User: What surface of the target does this antibody Fv cover? The target is a DUF167 domain-containing protein from the Patescibacteria group.

Target sequence: MEQTTYIHVRVSTKGRSESIEKKKDTYYITVKEKPERGAANKRVREILAQTLHGNPKEFRLVKGGTSPSKTYLFTNHSHHEN

Starting Fv: VH: QVQLQQPGTDLVKPGASVKLSCKASGYSDTIYSIHWVKQRPGQGLEWIGNIYYDLDRTNQNEKFKNKATLTVDKSSSTAYMHLSSLTSEDSAVYYCAIYAFLSVYWGQGTTLTVSS VL: DIVMTQSQKFMSTSVGDRVSVTCKASQNIDSYLAWYQQKPGQSPKALIYSASKRYSGVPDRFTGSGSGTDFTLTISDVQSEDLTEYFCEQSYNRPFTFGGGTKLEIK

Co-folded model of the target and the binder:
């Protein structure tokens, strides 16, 4: 069975350095990338995966494509019973 | 300075259970994953599973599904791994590791010996 | 499970040399590969993430390369403290799995 969690993110772009911090129910992530051509979204997924030790494909953007307020679906797959 | 404290050794009898601890100090962030890794000579490193500190979720290697239970006590910043029904095959060094943004911290490991 | 193979269990080298440790995945893992160093009696130390990116504090003589199934850790200008064991790990799919290790020894 899949385990899923919504991850709410506020993205700051063109930062001098990268960071991640959680305040209440929102992850505040700063990336160096510009906000265009999906680059910020790709880097946010990489930061989330690195922070939680996994794969960026486990984080799928489900809301806020071009918005600094984004929602990702974080999914881990369970092994099937034999 | 981040430090993960694990007991150095533990000696137990077959059939018993043990609860291995991993205490984090010097780390104030809540966004991290605690992983447990088993190392036996000749068997290499095996990933047992992980628990997310700030998410109420665990993932476990199917091989350890009925052997290991992972928990976190947030009030003491201590992660635990409970190992049940111990056999000689459970004799190993068990490491905890914290994965965080751009950082990986490893405990020094607990050497568990299961002997009659 | 994804099998990570380090075909050379032992490699001989000398201080000052350039040596490459290889790791092969049983399926495509993109670039979700890490390298660890482990000295006798110590816990692993993370060197490389995402196949080619160094963790902070890791000397630049350690270089990771590769993607897909074939990965390499290259150590240039080998130092005496580098003569120890190296493991790769994939984080593409759970369960995460490690290579069997490669021990670098003095020639």
């Amino acid at each position: 069975m899949e385990q899923t969690t919504y991850i709410h993110v506020r993205v700051s772009t063109k930062g001098r350095s990268e960071s991640i911090e959680k305040k209440k129910d929102t992850y505040y992530i700063t990336v160096k990338e510009k906000p265009e051509r999906g680059a910020a979204n790709k880097r946010v997924r990489e930061i989330l995966a690195q922070t939680l030790h996994g794969n960026p494909k486990e984080f799928r953007l489900v809301k806020g494509g071009t918005s600094p307020s984004k929602t990702y679906l974080f999914t881990n797959h369970s092994h099937h019973e034999n | 300075q981040v430090q993960l404290q694990q007991p150095g050794t533990d000696l137990v009898k077959p059939g018993a259970s043990v609860k291995l601890s991993c205490k984090a100090s010097g780390y104030s962030d809540t966004i991290y994953s605690i992983h447990w890794v088993k190392q036996r000579p000749g068997q290499g490193l095996e990933w047992i599973g992980n628990i997310y500190y700030d998410l109420d979720r665990t993932n476990q290697n199917e091989k350890f599904k009925n052997k290991a239970t992972l928990t976190v006590d947030k009030s003491s910043s201590t992660a635990y791994m409970h190992l049940s029904s111990l056999t000689s095959e459970d004799s190993a060094v068990y490491y905890c590791a914290i994965y965080a943004f751009l950082s990986v911290y490893w405990g020094q490991g607990t050497t568990l010996t299961v002997s009659s | 499970d994804i099998v990570m193979t380090q075909s050379q269990k032992f490699m001989s080298t000398s201080v000052g040399d350039r040596v490459s440790v290889t790791c092969k995945a049983s399926q495509n893992i993109d670039s979700y590969l890490a390298w660890y160093q482990q000295k006798p009696g110590q816990s692993p130390k993370a060197l490389i993430y995402s196949a080619s990116k160094r963790y902070s504090g890791v000397p630049d003589r350690f270089t990771g390369s590769g993607s897909g199934t074939d990965f390499t850790l290259t150590i240039s200008d080998v130092q005496s403290e580098d003569l120890t064991e190296y493991f790769c790990e994939q984080s593409y799919n759970r369960p995460f799995t490690f290579g069997g290790g490669t021990k670098l020894e003095i020639k």

Reply: It covers a helix, the loop that follows and the neighboring strands, including target Leu52, His53 and Phe74. All structures and binding changes here are computed, and none has been checked by measurement. Binder residues are marked HC for heavy chain or LC for light chain, and numbering runs sequentially along each chain.

User: Pick the word for binding with HC His35 to Ser: stronger or weaker?

Reply: Stronger, the prediction says. In CDR-H1, the histidine rests against target His53, whereas serine hydrogen-bonds to it. A small hydroxyl side chain probably suits that polar ring better than another bulky ring does. This variant becomes the incumbent, the design that further mutations build on.

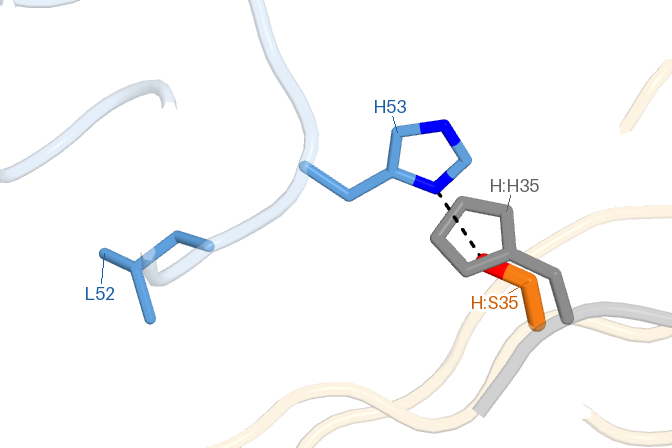
HC His35 to Ser beside target Leu52 and His53, with the old side chain gray, the new one orange and target residues blue. The close-ups each come from a single predicted structure, whose polar contacts are dashed; the text counts only contacts that most of the models share.

User: Is the LC Tyr49 to Phe variant a weaker or stronger partner for the target?

Reply: Apparently neither, as modelled. Either ring at this framework position lies against target Gln50, so the hydroxyl seems dispensable in this pose. The incumbent stays.

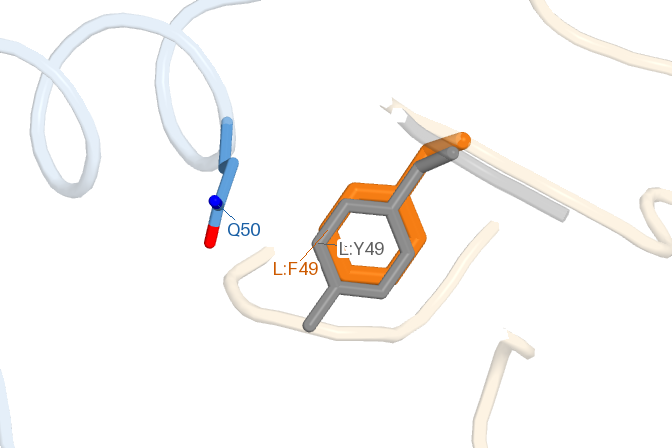
LC Tyr49 to Phe beside target Gln50.

User: Does HC Phe101 to Leu, together with LC Ser91 to Tyr, make the association less stable?

Reply: No, predicted stability is about the same. In CDR-H3, phenylalanine touches target Glu18, Ile20, Ile47 and Gln50, while leucine meets target Ile20 and Tyr27. In CDR-L3, a serine grazing target Gly54 and Asn55 becomes a tyrosine against target Ala49. The pose shifts and HC Leu102 reaches target Ile20 and Ile47, perhaps compensating for the lost ring. Neither mutation is kept.

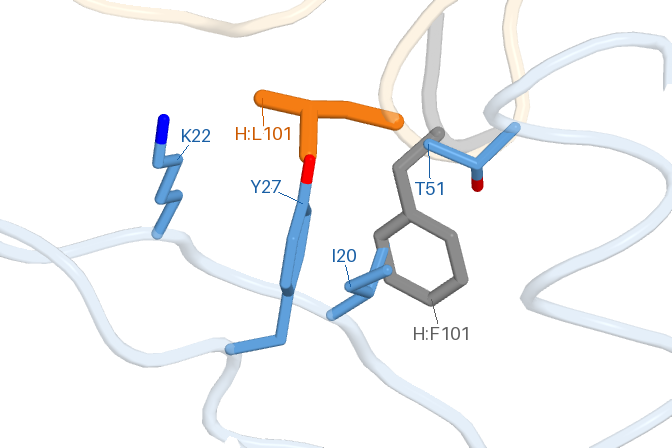
HC Phe101 to Leu near target Ile20 and Tyr27, with the old binder overlaid on the new pose.

User: Before I put LC Arg94 to Tyr on the order sheet, does it hurt binding?

Reply: Yes, predicted binding suffers badly. This CDR-L3 arginine forms a salt bridge with target Glu58 and a hydrogen bond to the backbone of target His53. Tyrosine touches target Glu58 and bonds to the backbone of target Asn55, but lacks the positive charge, which may explain the loss. Arginine stays.

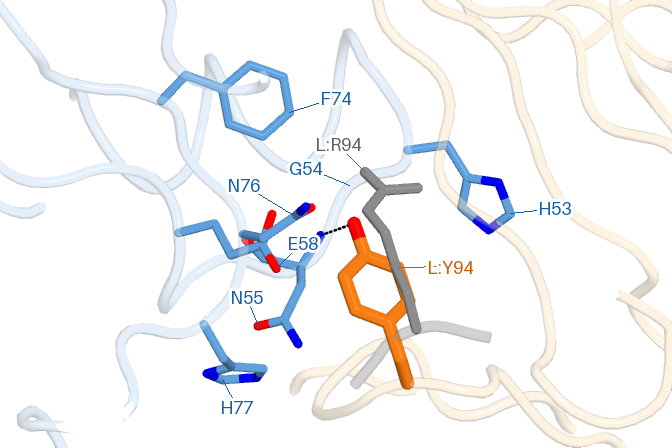
LC Arg94 to Tyr near target His53, Asn55 and Glu58.

User: How does HC Ala100 to Leu plus LC Tyr49 to Ser look for binding?

Reply: Unremarkable, with computed binding essentially unchanged. The CDR-H3 residue only skims target Gln50 and Thr51, whether alanine or leucine. The new serine gives up most of the tyrosine's contact with target Gln50, while the backbone of LC Ser91 gains a hydrogen bond to target Asn55. The incumbent stands.

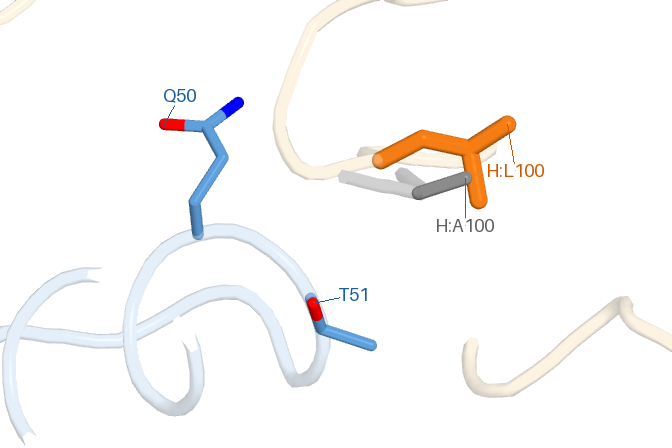
HC Ala100 to Leu beside target Gln50 and Thr51.

User: Is HC Tyr52 to Arg an upgrade over the incumbent?

Reply: Yes, it's a predicted upgrade. Like tyrosine, arginine at this CDR-H2 position lies against target Leu52 and Phe74 and bonds to the former's backbone. It adds a salt bridge with target Glu58 and hydrogen bonds to target Asn76 and the target His53 backbone. Its long stem seems to preserve the packing while its charged tip finds polar partners. The pose shifts, and HC Ser33 now bonds to the backbone of target Thr51. This is the new incumbent.

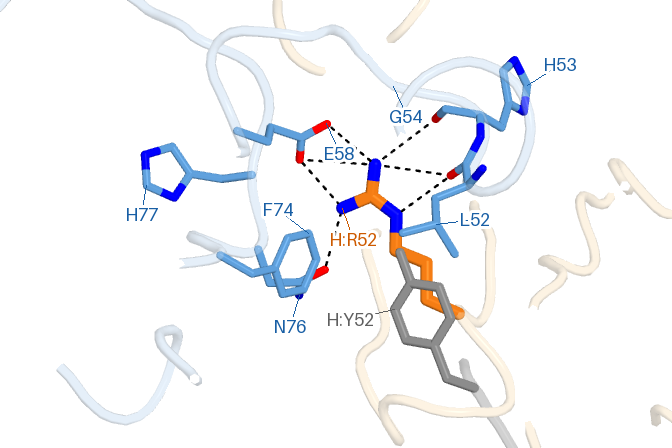
HC Tyr52 to Arg among target Leu52, His53, Glu58, Phe74 and Asn76.

User: Stronger or weaker: which describes binding after reverting HC Ser35 to His?

Reply: Much weaker, by prediction. The hydrogen bond to target His53 gives way to simple packing, and the backbone link between HC Ser33 and target Thr51 disappears. The larger ring may keep CDR-H1 from settling closely. Serine is retained.

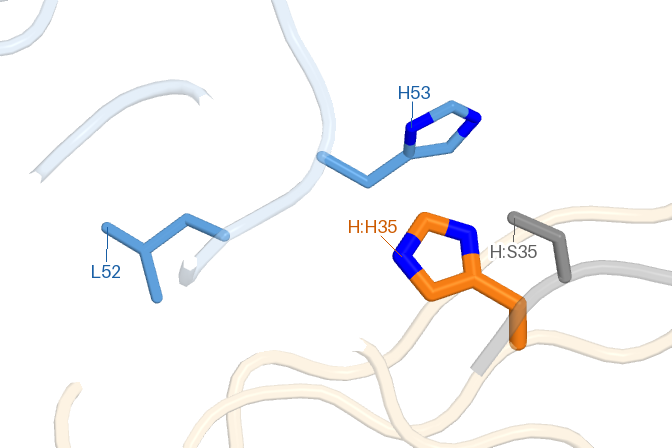
HC Ser35 to His beside target Leu52 and His53.

User: On this incumbent, does LC Arg94 to Tyr make a weaker or stronger partner?

Reply: Far weaker, it appears from the model. Here the arginine bonds through its backbone to target Ser78, while tyrosine touches target Asn55 and hydrogen-bonds to target Glu58. The pose moves, however, and HC Ser33 and HC Arg52 lose bonds to the target backbone. Those losses may outweigh the local gains, and the mutation is dropped.

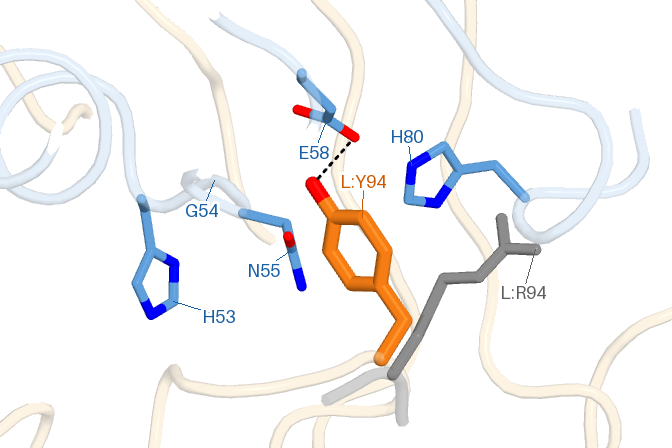
LC Arg94 to Tyr near target Asn55 and Glu58, with the old binder overlaid on the new pose.

User: Does HC Tyr99 to Arg destabilize the association?

Reply: Yes, it is predicted to become much less stable. Both side chains reach from CDR-H3 to target His53, but with arginine, HC Ser33 loses its bonds to target Thr51 and the HC Ala100 backbone loses its bond to target Gln50. A flexible, charged residue may support this region less well than an aromatic ring. Tyrosine stays.

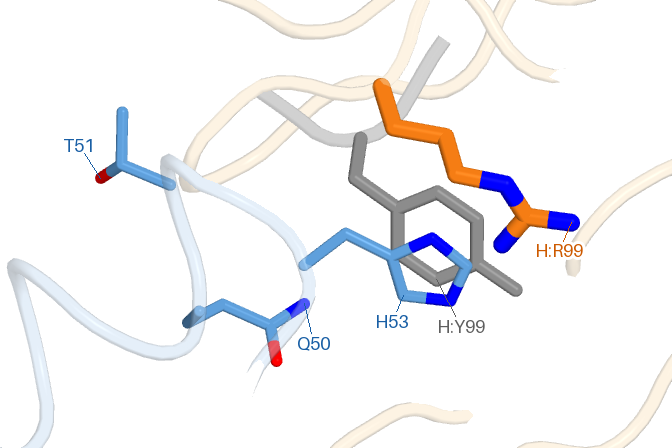
HC Tyr99 to Arg near target Gln50, Thr51 and His53.

User: Before I order LC Tyr49 to Leu, tell me: does it harm binding?

Reply: Yes, modelled binding suffers greatly. In the incumbent's present pose, the tyrosine hydrogen-bonds to target Arg43 as well as touching target Gln50. Leucine keeps only the latter contact, the pose shifts, and HC Ser33 loses its bonds to target Thr51. Phenylalanine and serine were tolerated before the bond to target Arg43 appeared, so this position's importance probably depends on the pose. The incumbent holds.

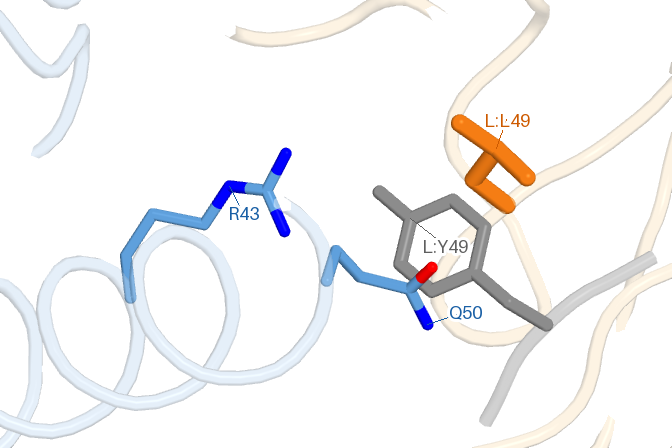
LC Tyr49 to Leu beside target Arg43 and Gln50.

User: How does HC Tyr32 to Asn look?

Reply: Unremarkable; expected binding is about level. Either residue at this CDR-H1 position merely brushes target Thr51 and Leu52, so the ring seems to have little to lose. The mutation is not carried forward.

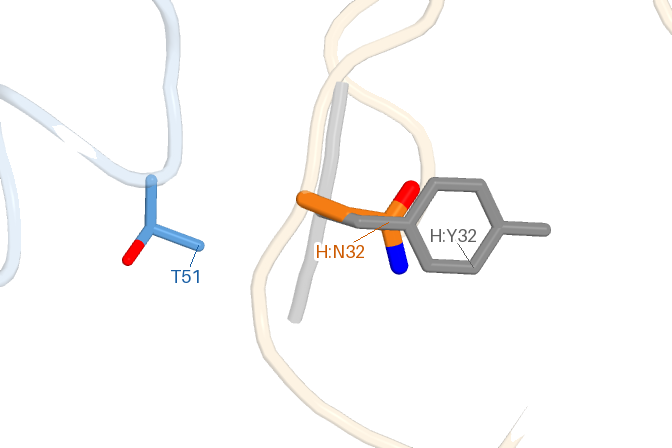
HC Tyr32 to Asn near target Thr51.

User: Is HC Tyr32 to Phe with HC Phe101 to Leu an upgrade?

Reply: No, it's a computed downgrade. HC Phe32 goes beyond tyrosine's glancing contact to pack against target Ile20, Glu21, Lys22, Tyr27 and Thr51, but HC Ile31 lets go of much of that patch. HC Leu101 keeps the ring's partners, target Glu18, Ser19, Ile20 and Ile47, and adds a backbone bond to target Gln50. The contacts don't clearly explain the decline, and neither mutation can be blamed alone. Both are dropped.

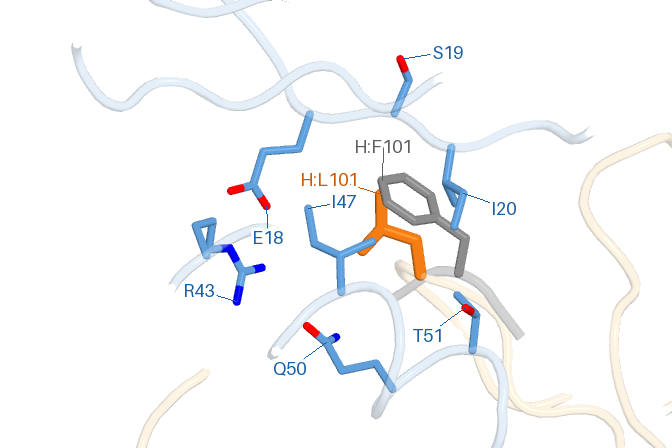
HC Phe101 to Leu among target Glu18, Ser19, Ile20, Ile47 and Gln50.

User: Choose a word for the HC Asp54 to Ser variant's binding: stronger or weaker?

Reply: Neither; it is predicted to be about equal. This CDR-H2 position loses its salt bridge with target Lys22, but serine bonds to that lysine through its backbone and keeps a hydrogen bond to target Tyr27. The charge therefore seems replaceable. The incumbent keeps aspartate.

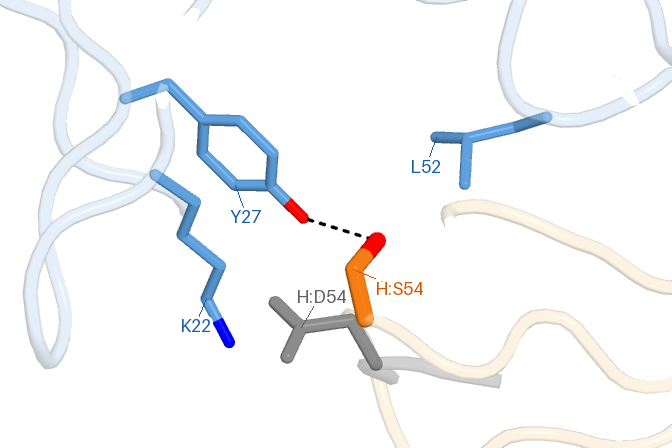
HC Asp54 to Ser beside target Lys22 and Tyr27.

User: Is the variant with HC Asp29 to Asn and LC Phe96 to Tyr a weaker or stronger partner?

Reply: Stronger, it appears from the prediction. HC position 29, in CDR-H1, has no consistent target contact either way. In CDR-L3, tyrosine keeps phenylalanine's packing against target His53 and adds a hydrogen bond to its backbone. HC Tyr99 also gains a bond to that histidine and contact with target Thr51. The new hydroxyl is a plausible contributor, but no variant separates the mutations. Both enter the incumbent.

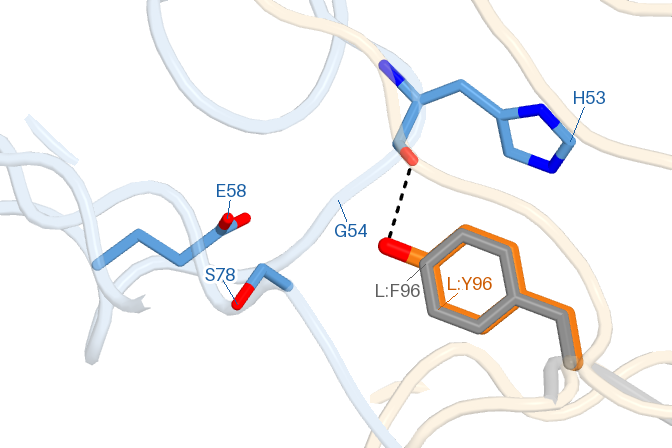
LC Phe96 to Tyr beside target His53 and Gly54.

User: Do HC Arg57 to Met and LC Ser91 to Tyr together make the complex less stable?

Reply: No, modelled stability is much the same. In CDR-H2, methionine trades arginine's hydrogen bond to target Gln3 for broader packing that extends to target Thr4, Thr5 and Phe74. The tyrosine loses serine's bond to the target Gly54 backbone but lies against target Gly54 and Asn55. Added packing may offset the lost bonds. Neither mutation is adopted.

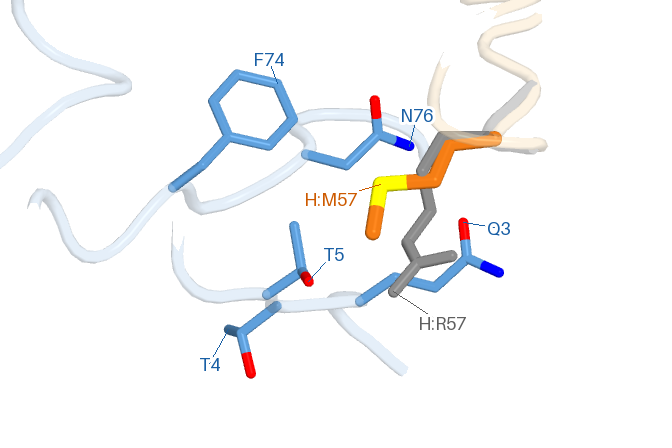
HC Arg57 to Met near target Gln3, Thr4, Thr5, Phe74 and Asn76.

User: Before HC Ser35 to His plus LC Arg94 to Tyr goes on the order sheet, does that pair hurt binding?

Reply: Yes, predicted binding falls sharply. Histidine touches target His53 without serine's hydrogen bond, and tyrosine touches target His77 and Ser78 without arginine's bonds to their backbone. HC Ser33, HC Asn50 and HC Arg52 also lose bonds to the target backbone, suggesting a wider loosening. The incumbent is unchanged.

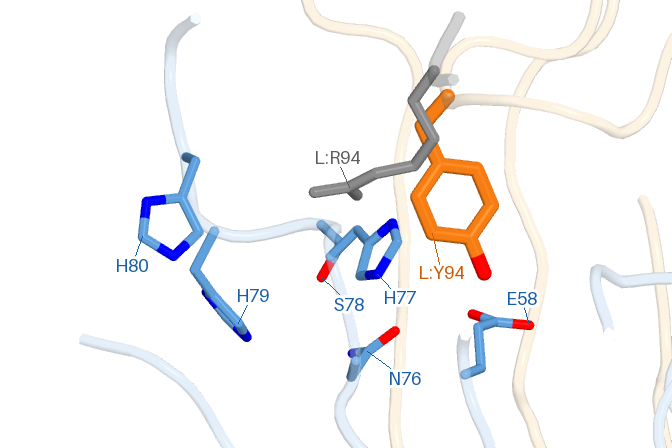
LC Arg94 to Tyr near target Glu58, His77 and Ser78.

User: How does HC Ser35 to His look alone on this incumbent?

Reply: Poor; computed binding deteriorates greatly. Packing again replaces the hydrogen bond to target His53, and HC Tyr99 loses contact with target Thr51. LC Arg94 gains a salt bridge with target Glu58, but that does not rescue the variant. Serine stays.

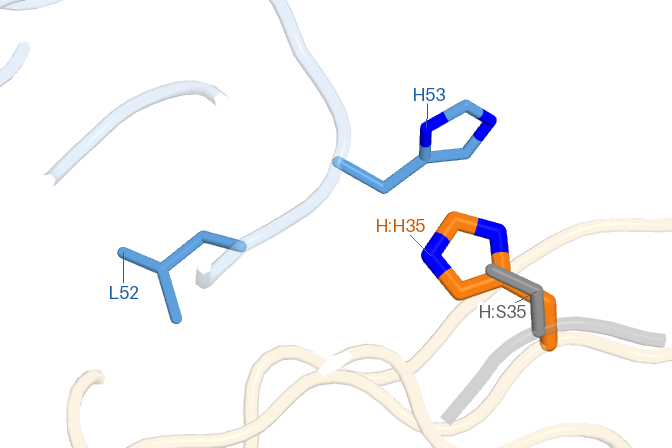
HC Ser35 to His next to target Leu52 and His53.

User: Which design is best overall, and what does this target want from a binder?

Reply: The best carries HC Asp29 to Asn, HC His35 to Ser, HC Tyr52 to Arg and LC Phe96 to Tyr. It is predicted to bind far better than the starting Fv, with a confidently modelled interface.

Final Fv: VH: QVQLQQPGTDLVKPGASVKLSCKASGYSNTIYSISWVKQRPGQGLEWIGNIRYDLDRTNQNEKFKNKATLTVDKSSSTAYMHLSSLTSEDSAVYYCAIYAFLSVYWGQGTTLTVSS VL: DIVMTQSQKFMSTSVGDRVSVTCKASQNIDSYLAWYQQKPGQSPKALIYSASKRYSGVPDRFTGSGSGTDFTLTISDVQSEDLTEYFCEQSYNRPYTFGGGTKLEIK

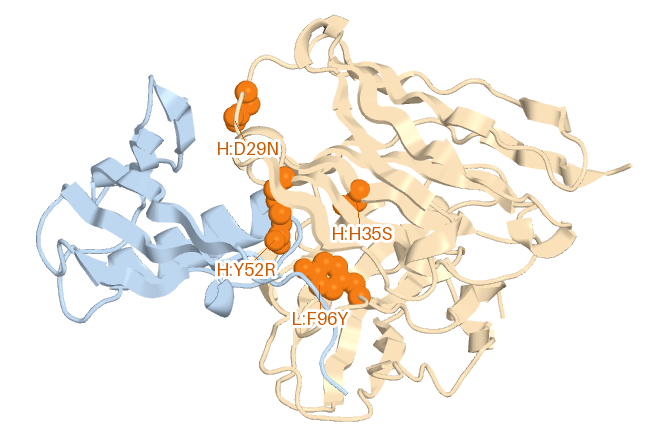
The final complex, with the target pale blue, the binder pale orange and side chains that differ from the start as orange spheres.

The predictions favor surrounding target His53 with hydrogen-bonding partners: the small HC Ser35, the aromatic HC Tyr99 and LC Tyr96, and LC Glu89, though the last is never varied and LC Tyr96 arrives only in a pair. They also favor a long, positive side chain at HC position 52, able to lie across target Leu52 and Phe74 while reaching target Glu58. Farther out, they favor keeping LC Arg94, whose partners vary between designs, and LC Tyr49 once it reaches target Arg43. HC Phe101 covers the hydrophobic target Ile20 and Ile47, and neither paired variant with leucine there brings a gain.

HC positions 54, 57 and 100 look more tolerant. The choices to avoid are histidine at HC 35, arginine at HC 99, tyrosine at LC 94 and, in the later pose, leucine at LC 49. These often cost hydrogen bonds elsewhere, so the predictions favor side chains that fit locally while preserving the bonds to the target backbone from Thr51 to His53.